Designing a small protein binder for ribonuclease VapC

The site on ribonuclease VapC poses a mixed chemical problem. Its helices and loops set greasy side chains, including tryptophan, leucine and phenylalanine, among asparagine, histidine and many charged residues. A binder has to cover the nonpolar surface while leaving the polar groups with hydrogen-bond partners or access to water.

Target sequence: MNGYLLDTNICIAWLKNRSIVAERVIAAGENQVFLCSPVKSELWYGACRSQRVKEHQAALLAFFVSMATLPFDDEAALRCGELRAHLARRGTPIGPYDIQIAAIGLTHGMTVVTNNVAEFSRVPDIRIEDWLIRT

Starting binder, 91 residues: DDDDPRIYFEEPLNLEGTENIIAILGAELIKKEDYVLININLYFFSEDGKLLDVVGFPTLHAKVSPDISEKELKKILKKAFEEAKEIIQNN

Modelled complex:
């Protein structure tokens, strides 16, 4: 088990203190949970658009320093290109940020945590968990 | 279950741009089978009590015994609220 990579929606739910996400983080171990740079970009965009920009940005910066961040580096970028071509040939594209998240997850052998199971399931060899459903 | 959480509010904060808005820290207590989860939020209410926005601080969460004393609980909440204020003021 190489850890858990959170997608943007799971991070938003956790930032809104949805208890089910916090429970799953505690169960997985807080040092086993990762962010990636595409997710940070989407979260920062959300804060920049909010009514209380400074307060949301402050909470996000504290959130960002609490976890390791995996970059969308050259290895992930090449994998992302291969995945995109594969999904295009099958007529099953996924969102541009989602495919970057998937590529990073595969590069590091991580389980991608998302509530968008249908979309991410299109990616070959990916491991997925949905932390917004109770088990 | 966490469908009906209890919220302990601190006193309202005086933040920039909060005229006619109540900005207040709160601790949401969510009872689980073997523990209570404490979540720290900054809430923004309109003058008539409508919730306008919430800023969560998940790194300040705490997991406590269901049997925690009121004295120990207040101590934990006071510390968490002070940490949340530092985050807000230092950014």
């Amino acid at each position: 088990m190489n850890g858990y990579l959170l997608d943007t929606n799971i991070c938003i739910a956790w930032l809104k203190n949805r208890s089910i996400v916090a429970e799953r983080v505690i169960a997985a171990g807080e040092n086993q949970v990762f962010l990636c740079s595409p997710v940070k970009s989407e979260l920062w965009y959300g804060a920049c658009r909010s009514q209380r920009v400074k307060e949301h940005q402050a909470a996000l910066l504290a959130f960002f320093v609490s976890m390791a961040t995996l970059p969308f580096d050259d290895e992930a970028a090449l994998r992302c290109g291969e995945l995109r071509a594969h999904l295009a040939r099958r007529g099953t594209p996924i969102g541009p940020y989602d495919i970057q998240i998937a590529a990073i997850g595969l590069t590091h052998g991580m389980t991608v945590v998302t509530n968008n199971v249908a979309e991410f399931s299109r990616v070959p060899d990916i491991r997925i968990e949905d932390w917004l459903i109770r088990t | 279950d966490d469908d009906d959480p209890r919220i302990y509010f601190e006193e309202p904060l005086n933040l920039e741009g909060t005229e006619n808005i109540i900005a207040i820290l709160g601790a949401e207590l969510i009872k689980k089978e073997d523990y209570v989860l404490i979540n720290i939020n900054l809430y923004f209410f309109s003058e008539d009590g409508k919730l306008l926005d919430v800023v969560g601080f998940p790194t300040l969460h705490a997991k406590v015994s269901p049997d925690i004393s009121e004295k120990e609980l207040k101590k934990i909440l006071k510390k968490a609220f002070e940490e949340a204020k530092e985050i807000i003021q230092n950014n």

All structures and changes in binding described here are computed, and none has been measured. Each variant is made from the running best and compared with it. Mutations always refer to the binder.

1. What does D53E do, given that the binder's D53 hydrogen-bonds to target H56? Prediction: It diminishes binding. The variant cannot be placed on the target with confidence. Glutamate keeps the charge but reaches one carbon farther, so the hydrogen bond may depend on aspartate's shorter length.

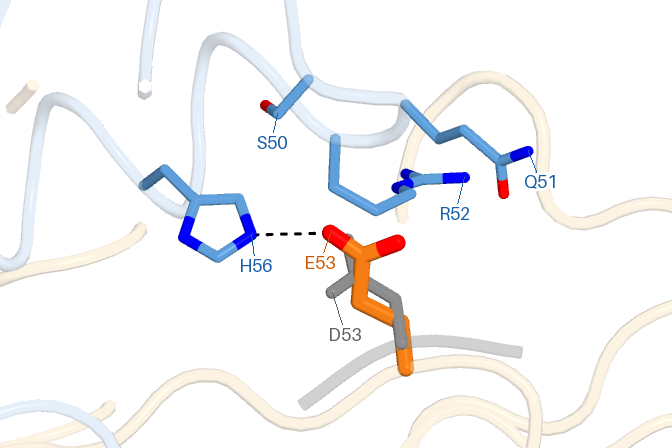
D53E near target R52 and H56, with the old side chain gray, the new one orange and the target's residues blue. Dashes in these pictures mark polar contacts in a single prediction; the discussion ignores those that don't recur across predictions.

2. How do V55F and G56P fare together? The binder's V55 rests against target E55 and H56, while its G56 grazes target L15, N17 and A59. Prediction: The pair is far inferior by the score, and its placement is uncertain. Phenylalanine may crowd the site, and proline removes a strand's backbone NH, but either could be responsible.

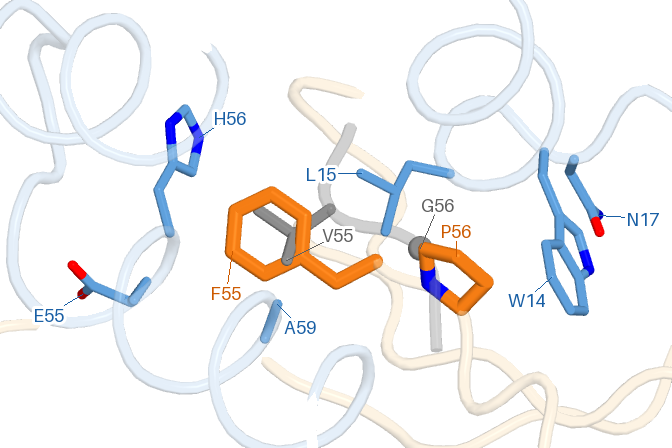
V55F and G56P with target L15, N17, E55, H56 and A59.

3. What follows from E28H with F44Q? The binder's E28 only brushes target N17, whereas F44 lies against target R52 and E55. Prediction: The modelled interface deteriorates sharply, and no dependable arrangement emerges. Losing a ring that covers the carbon stems of two charged residues is a plausible cause, although E28H may contribute.

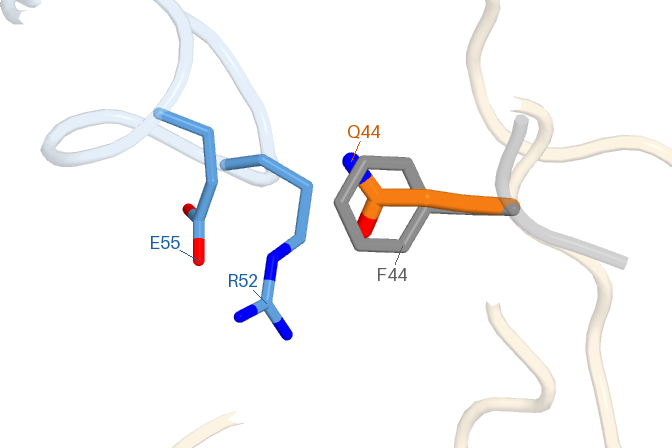
F44Q by target R52 and E55, with the variant laid onto the earlier design's pose.

4. What about F44Y alone, at that same contact with target R52 and E55? Prediction: This is a much poorer predicted binder, with no reliable docking. Tyrosine adds only a hydroxyl, which may lack room or a partner. Like glutamine, it brings a polar group to a position that seems to prefer none.

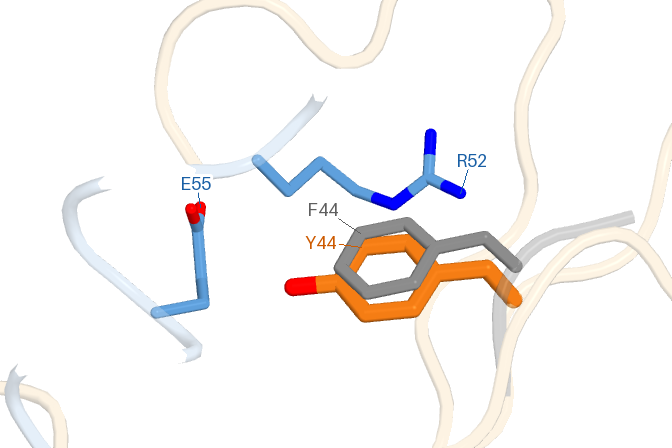
F44Y beside target R52 and E55.

5. Does D2E matter, in a binder loop that has no lasting contact with the target? Prediction: The score is essentially unchanged, and the starting design remains the running best. E2 also stays clear of the target, so its extra length probably just extends into water.

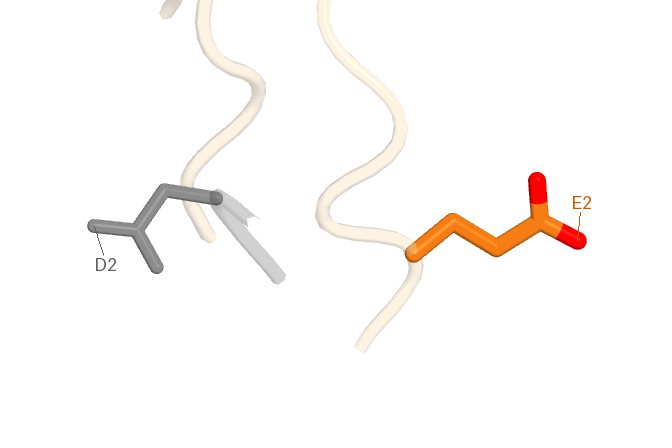
D2E, with the old binder laid onto the new pose and no target residue close enough to draw.

6. What happens with F57V and N91M, where the binder's F57 leans on target A59 and its terminal N91 on target A58? Prediction: Binding is expected to diminish greatly. The complex is too uncertain to yield contacts. Valine may be too short to cover the small alanine, but its effect cannot be separated from the methionine's.

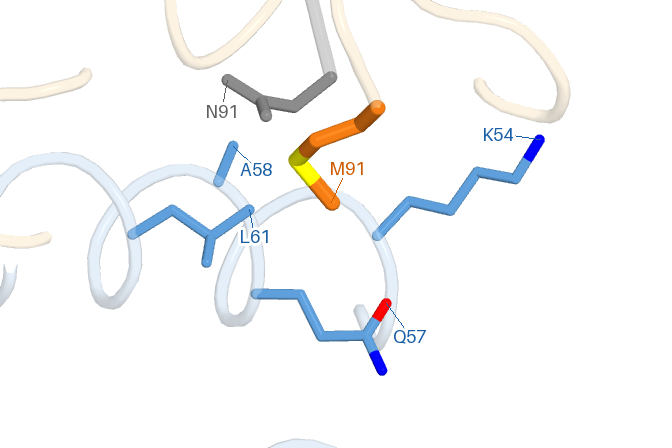
N91M near target K54, Q57, A58 and L61.

7. How does K32H combine with G56V? The binder's K32 forms a salt bridge with target E23 and lies near the like-charged target R134; G56 skims the target surface. Prediction: The combination is far inferior by the score and finds no trustworthy position. Mostly neutral histidine would weaken the salt bridge, while valine adds bulk where glycine had no side chain. Either might explain the result.

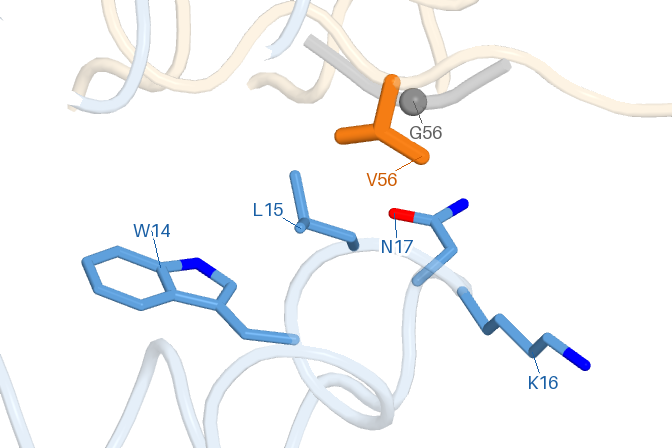
G56V with target W14, L15, K16 and N17.

8. What comes of H61F and Q89L? The binder's H61 hydrogen-bonds to target E30, and its helical Q89 has no steady partner on the target. Prediction: The modelled interface improves, and both mutations enter the running best. F61 settles against target I26, L89 stays out of contact, and binder I88 now meets target E55. Trading an exposed hydrogen bond for nonpolar contact may help, though neither mutation is tested alone.

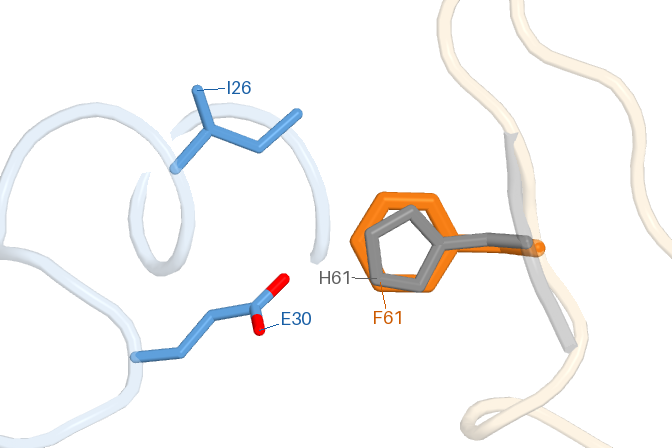
H61F beside target I26 and E30.

9. Does P5L, another loop position with no regular target contact, change anything? Prediction: The variant scores about the same and is not kept. L5 finds no partner either, which suggests that this end of the binder contributes little to recognition.

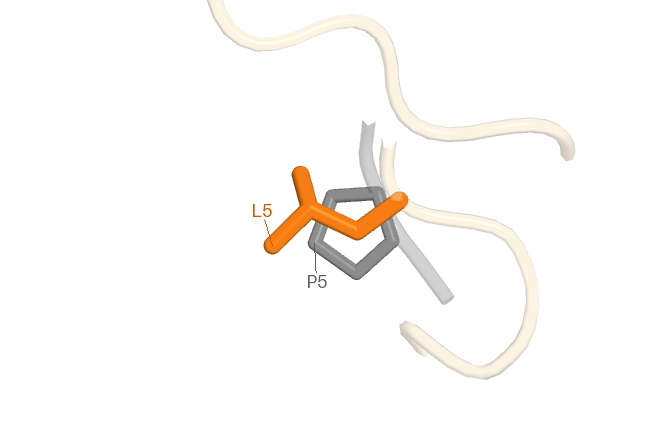
P5L, with no target residue close enough to draw.

10. What is the effect of D53P with F57L? The binder's D53 touches target R52 and hydrogen-bonds to target H56, and F57 covers target A59. Prediction: The result is a far poorer predicted binder whose docking is unresolved. Proline removes the carboxylate and may distort the strand, while leucine gives up the flat ring. Their shares in the loss are unknown.

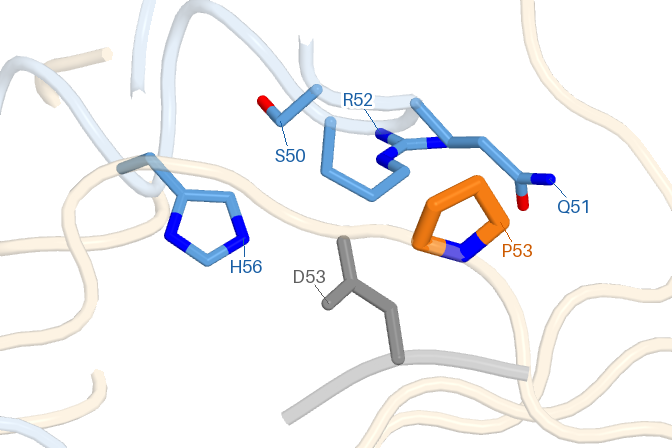
D53P near target R52 and H56, with the variant laid onto the earlier design's pose.

11. What does I68T do in a binder loop that makes no consistent contact with the target? Prediction: It boosts binding greatly and joins the running best. T68 is also out of contact, but binder Y35 now meets target I26, and binder N39 and the F57 backbone gain hydrogen bonds to target N17. Binder K32 is no longer near target R134, and I88 leaves target E55. The effect appears indirect, perhaps through how the binder settles, and the contacts do not reveal its cause.

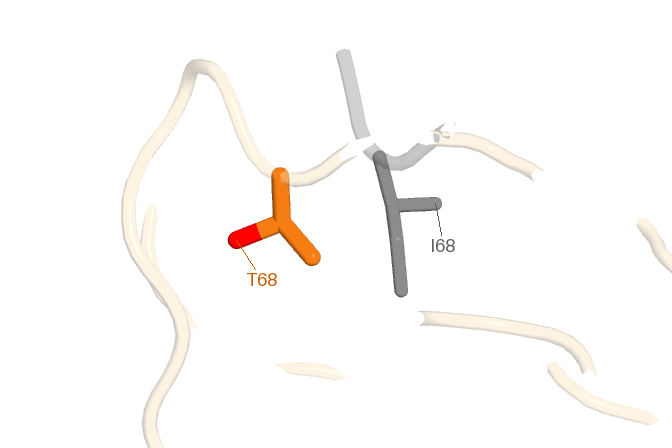
I68T, with no target residue near enough to appear.

12. How does L15M fare, where the binder's L15 sits against target E55? Prediction: The modelled interface deteriorates badly. M15 still touches target E55, and binder F57 gains target A62. However, binder E16 and G17 lose their backbone hydrogen bonds to target R52, and E16 loses its salt bridge with target K54. Branched leucine may position this loop better than flexible methionine does.

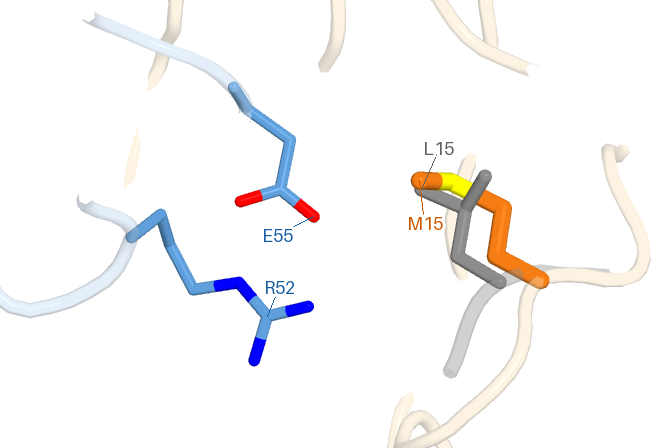
L15M with target R52 and E55.

13. What happens when L37G removes the binder side chain lying against target E23? Prediction: Computed binding falls steeply. G37 has no steady contact. Although binder F61 gains target A22, hydrogen bonds disappear from binder Y35, N39 and D53 to target E23, N17 and the R52 backbone, respectively. Glycine probably leaves a gap and loosens the strand.

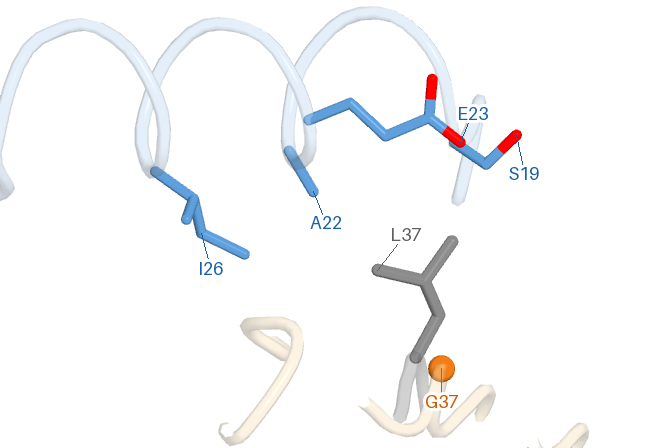
L37G near target S19, A22, E23 and I26.

14. Does V54I make a difference, when the binder's V54 only just reaches target H56? Prediction: There is no appreciable change, and the running best stands. I54 makes the same glancing contact, so the added carbon apparently covers nothing useful.

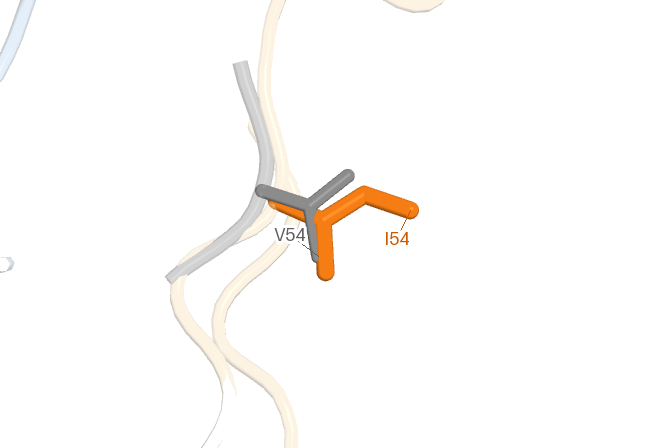
V54I, with no target residue close enough to draw.

15. What follows from T59Y? In the running best, the binder's T59 hydrogen-bonds to target W14, including backbone to backbone, and to target N17, and it touches target A22. Prediction: The variant is inferior by the score. Y59 merely brushes target W14, and the three hydrogen bonds lost with L37G vanish here too. The large ring probably cannot fit where threonine draws the two backbones together.

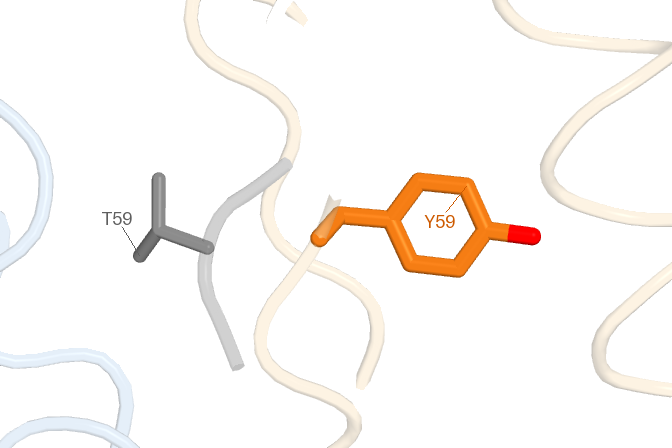
T59Y, with the old binder laid onto the new pose and no target residue close enough to draw.

16. How do N41D and P58S perform? The binder's N41 hydrogen-bonds to target N17, and P58 nestles among target W14, L15 and F63. Prediction: They make a much poorer predicted binder, with no convincing placement. Aspartate swaps a hydrogen-bond donor for a charge, and serine puts a small polar group on a greasy patch. Either or both could be costly.

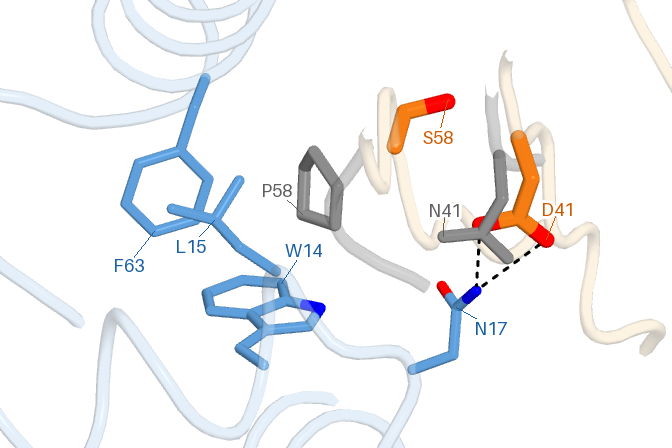
P58S and N41D with target W14, L15, N17 and F63.

17. What about V55F with F57Q? The binder's V55 contacts target E55 and H56; F57 covers target A59 and hydrogen-bonds through its backbone to target N17. Prediction: Modelled binding diminishes greatly, and the docking is again uncertain. Crowding at 55 and loss of the ring at 57 both fit earlier results, but neither position is ever mutated alone.

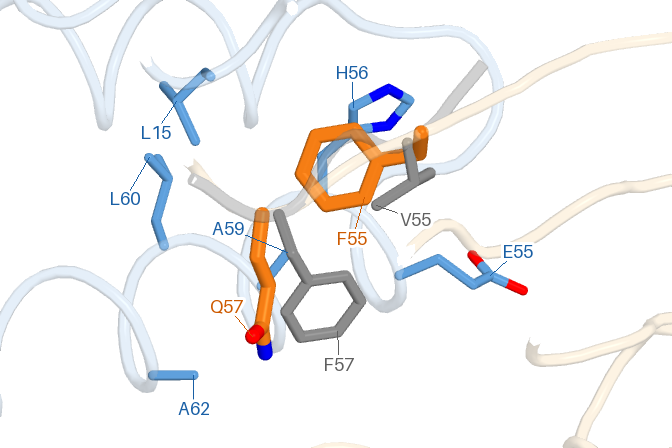
V55F and F57Q near target L15, E55, H56, A59 and A62.

18. What results from L42M with F44Y, where both binder residues touch target E55 and F44 also touches target R52? Prediction: The pair is far inferior by the score. M42 loses steady contact, and Y44 keeps only target R52. Binder D53 gains a salt bridge to target R52 and F57 reaches target A62, but binder L15 leaves target E55 and E16 loses its links to target R52 and K54. The nonpolar cover over target E55 seems to come apart. F44Y also scored poorly alone, so the role of L42M is unclear.

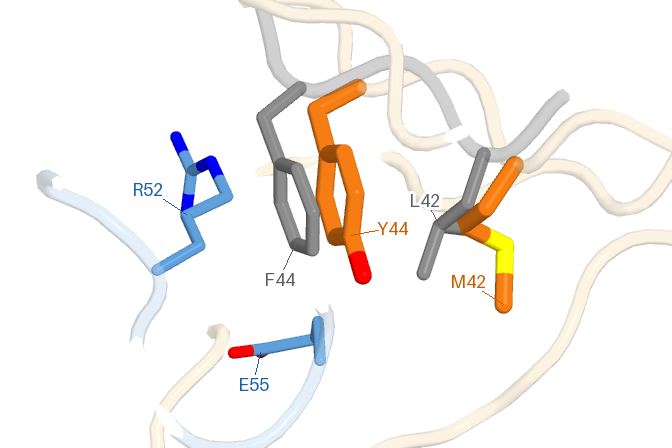
F44Y and L42M beside target R52 and E55.

The best design overall is variant 11, carrying H61F, Q89L and I68T. It is a far better predicted binder than the start, and its interface is modelled with confidence.

Final binder: DDDDPRIYFEEPLNLEGTENIIAILGAELIKKEDYVLININLYFFSEDGKLLDVVGFPTLFAKVSPDTSEKELKKILKKAFEEAKEIILNN

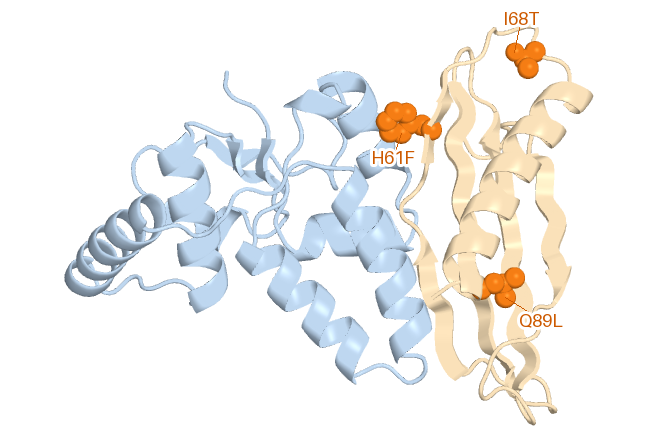
The final complex, with the target pale blue, the binder pale orange and the side chains that differ from the start as orange spheres.

What does this target want from a binder? The predictions favor closely fitted nonpolar side chains, even against charged residues: binder L15, L42, F44 and V55 around target E55, and L37 against target E23. The favored model also places binder P58 on target W14, L15 and F63, F57 over target A59, and F61 against target V25, I26 and E30.

The favored polar groups are mostly short. Binder D53 bonds to target H56 and the R52 backbone, T59 to target W14 and N17, and N39 and N41 to target N17. Binder E16 and K32 supply opposite charges for target K54 and E23. Single mutations support the choices at binder positions 15, 37, 44, 53 and 59, while the rest depend on paired mutations or modelled contacts.

The predictions argue against a polar group at binder position 44, methionine at 15, glycine at 37, a longer acid at 53 and a bulky ring at 59. Less conclusively, they discourage proline in the contacting strand and added bulk at 55 or 56. Away from the interface, they are indifferent to the mutations tried at 2 and 5 but strongly favor threonine over isoleucine at 68.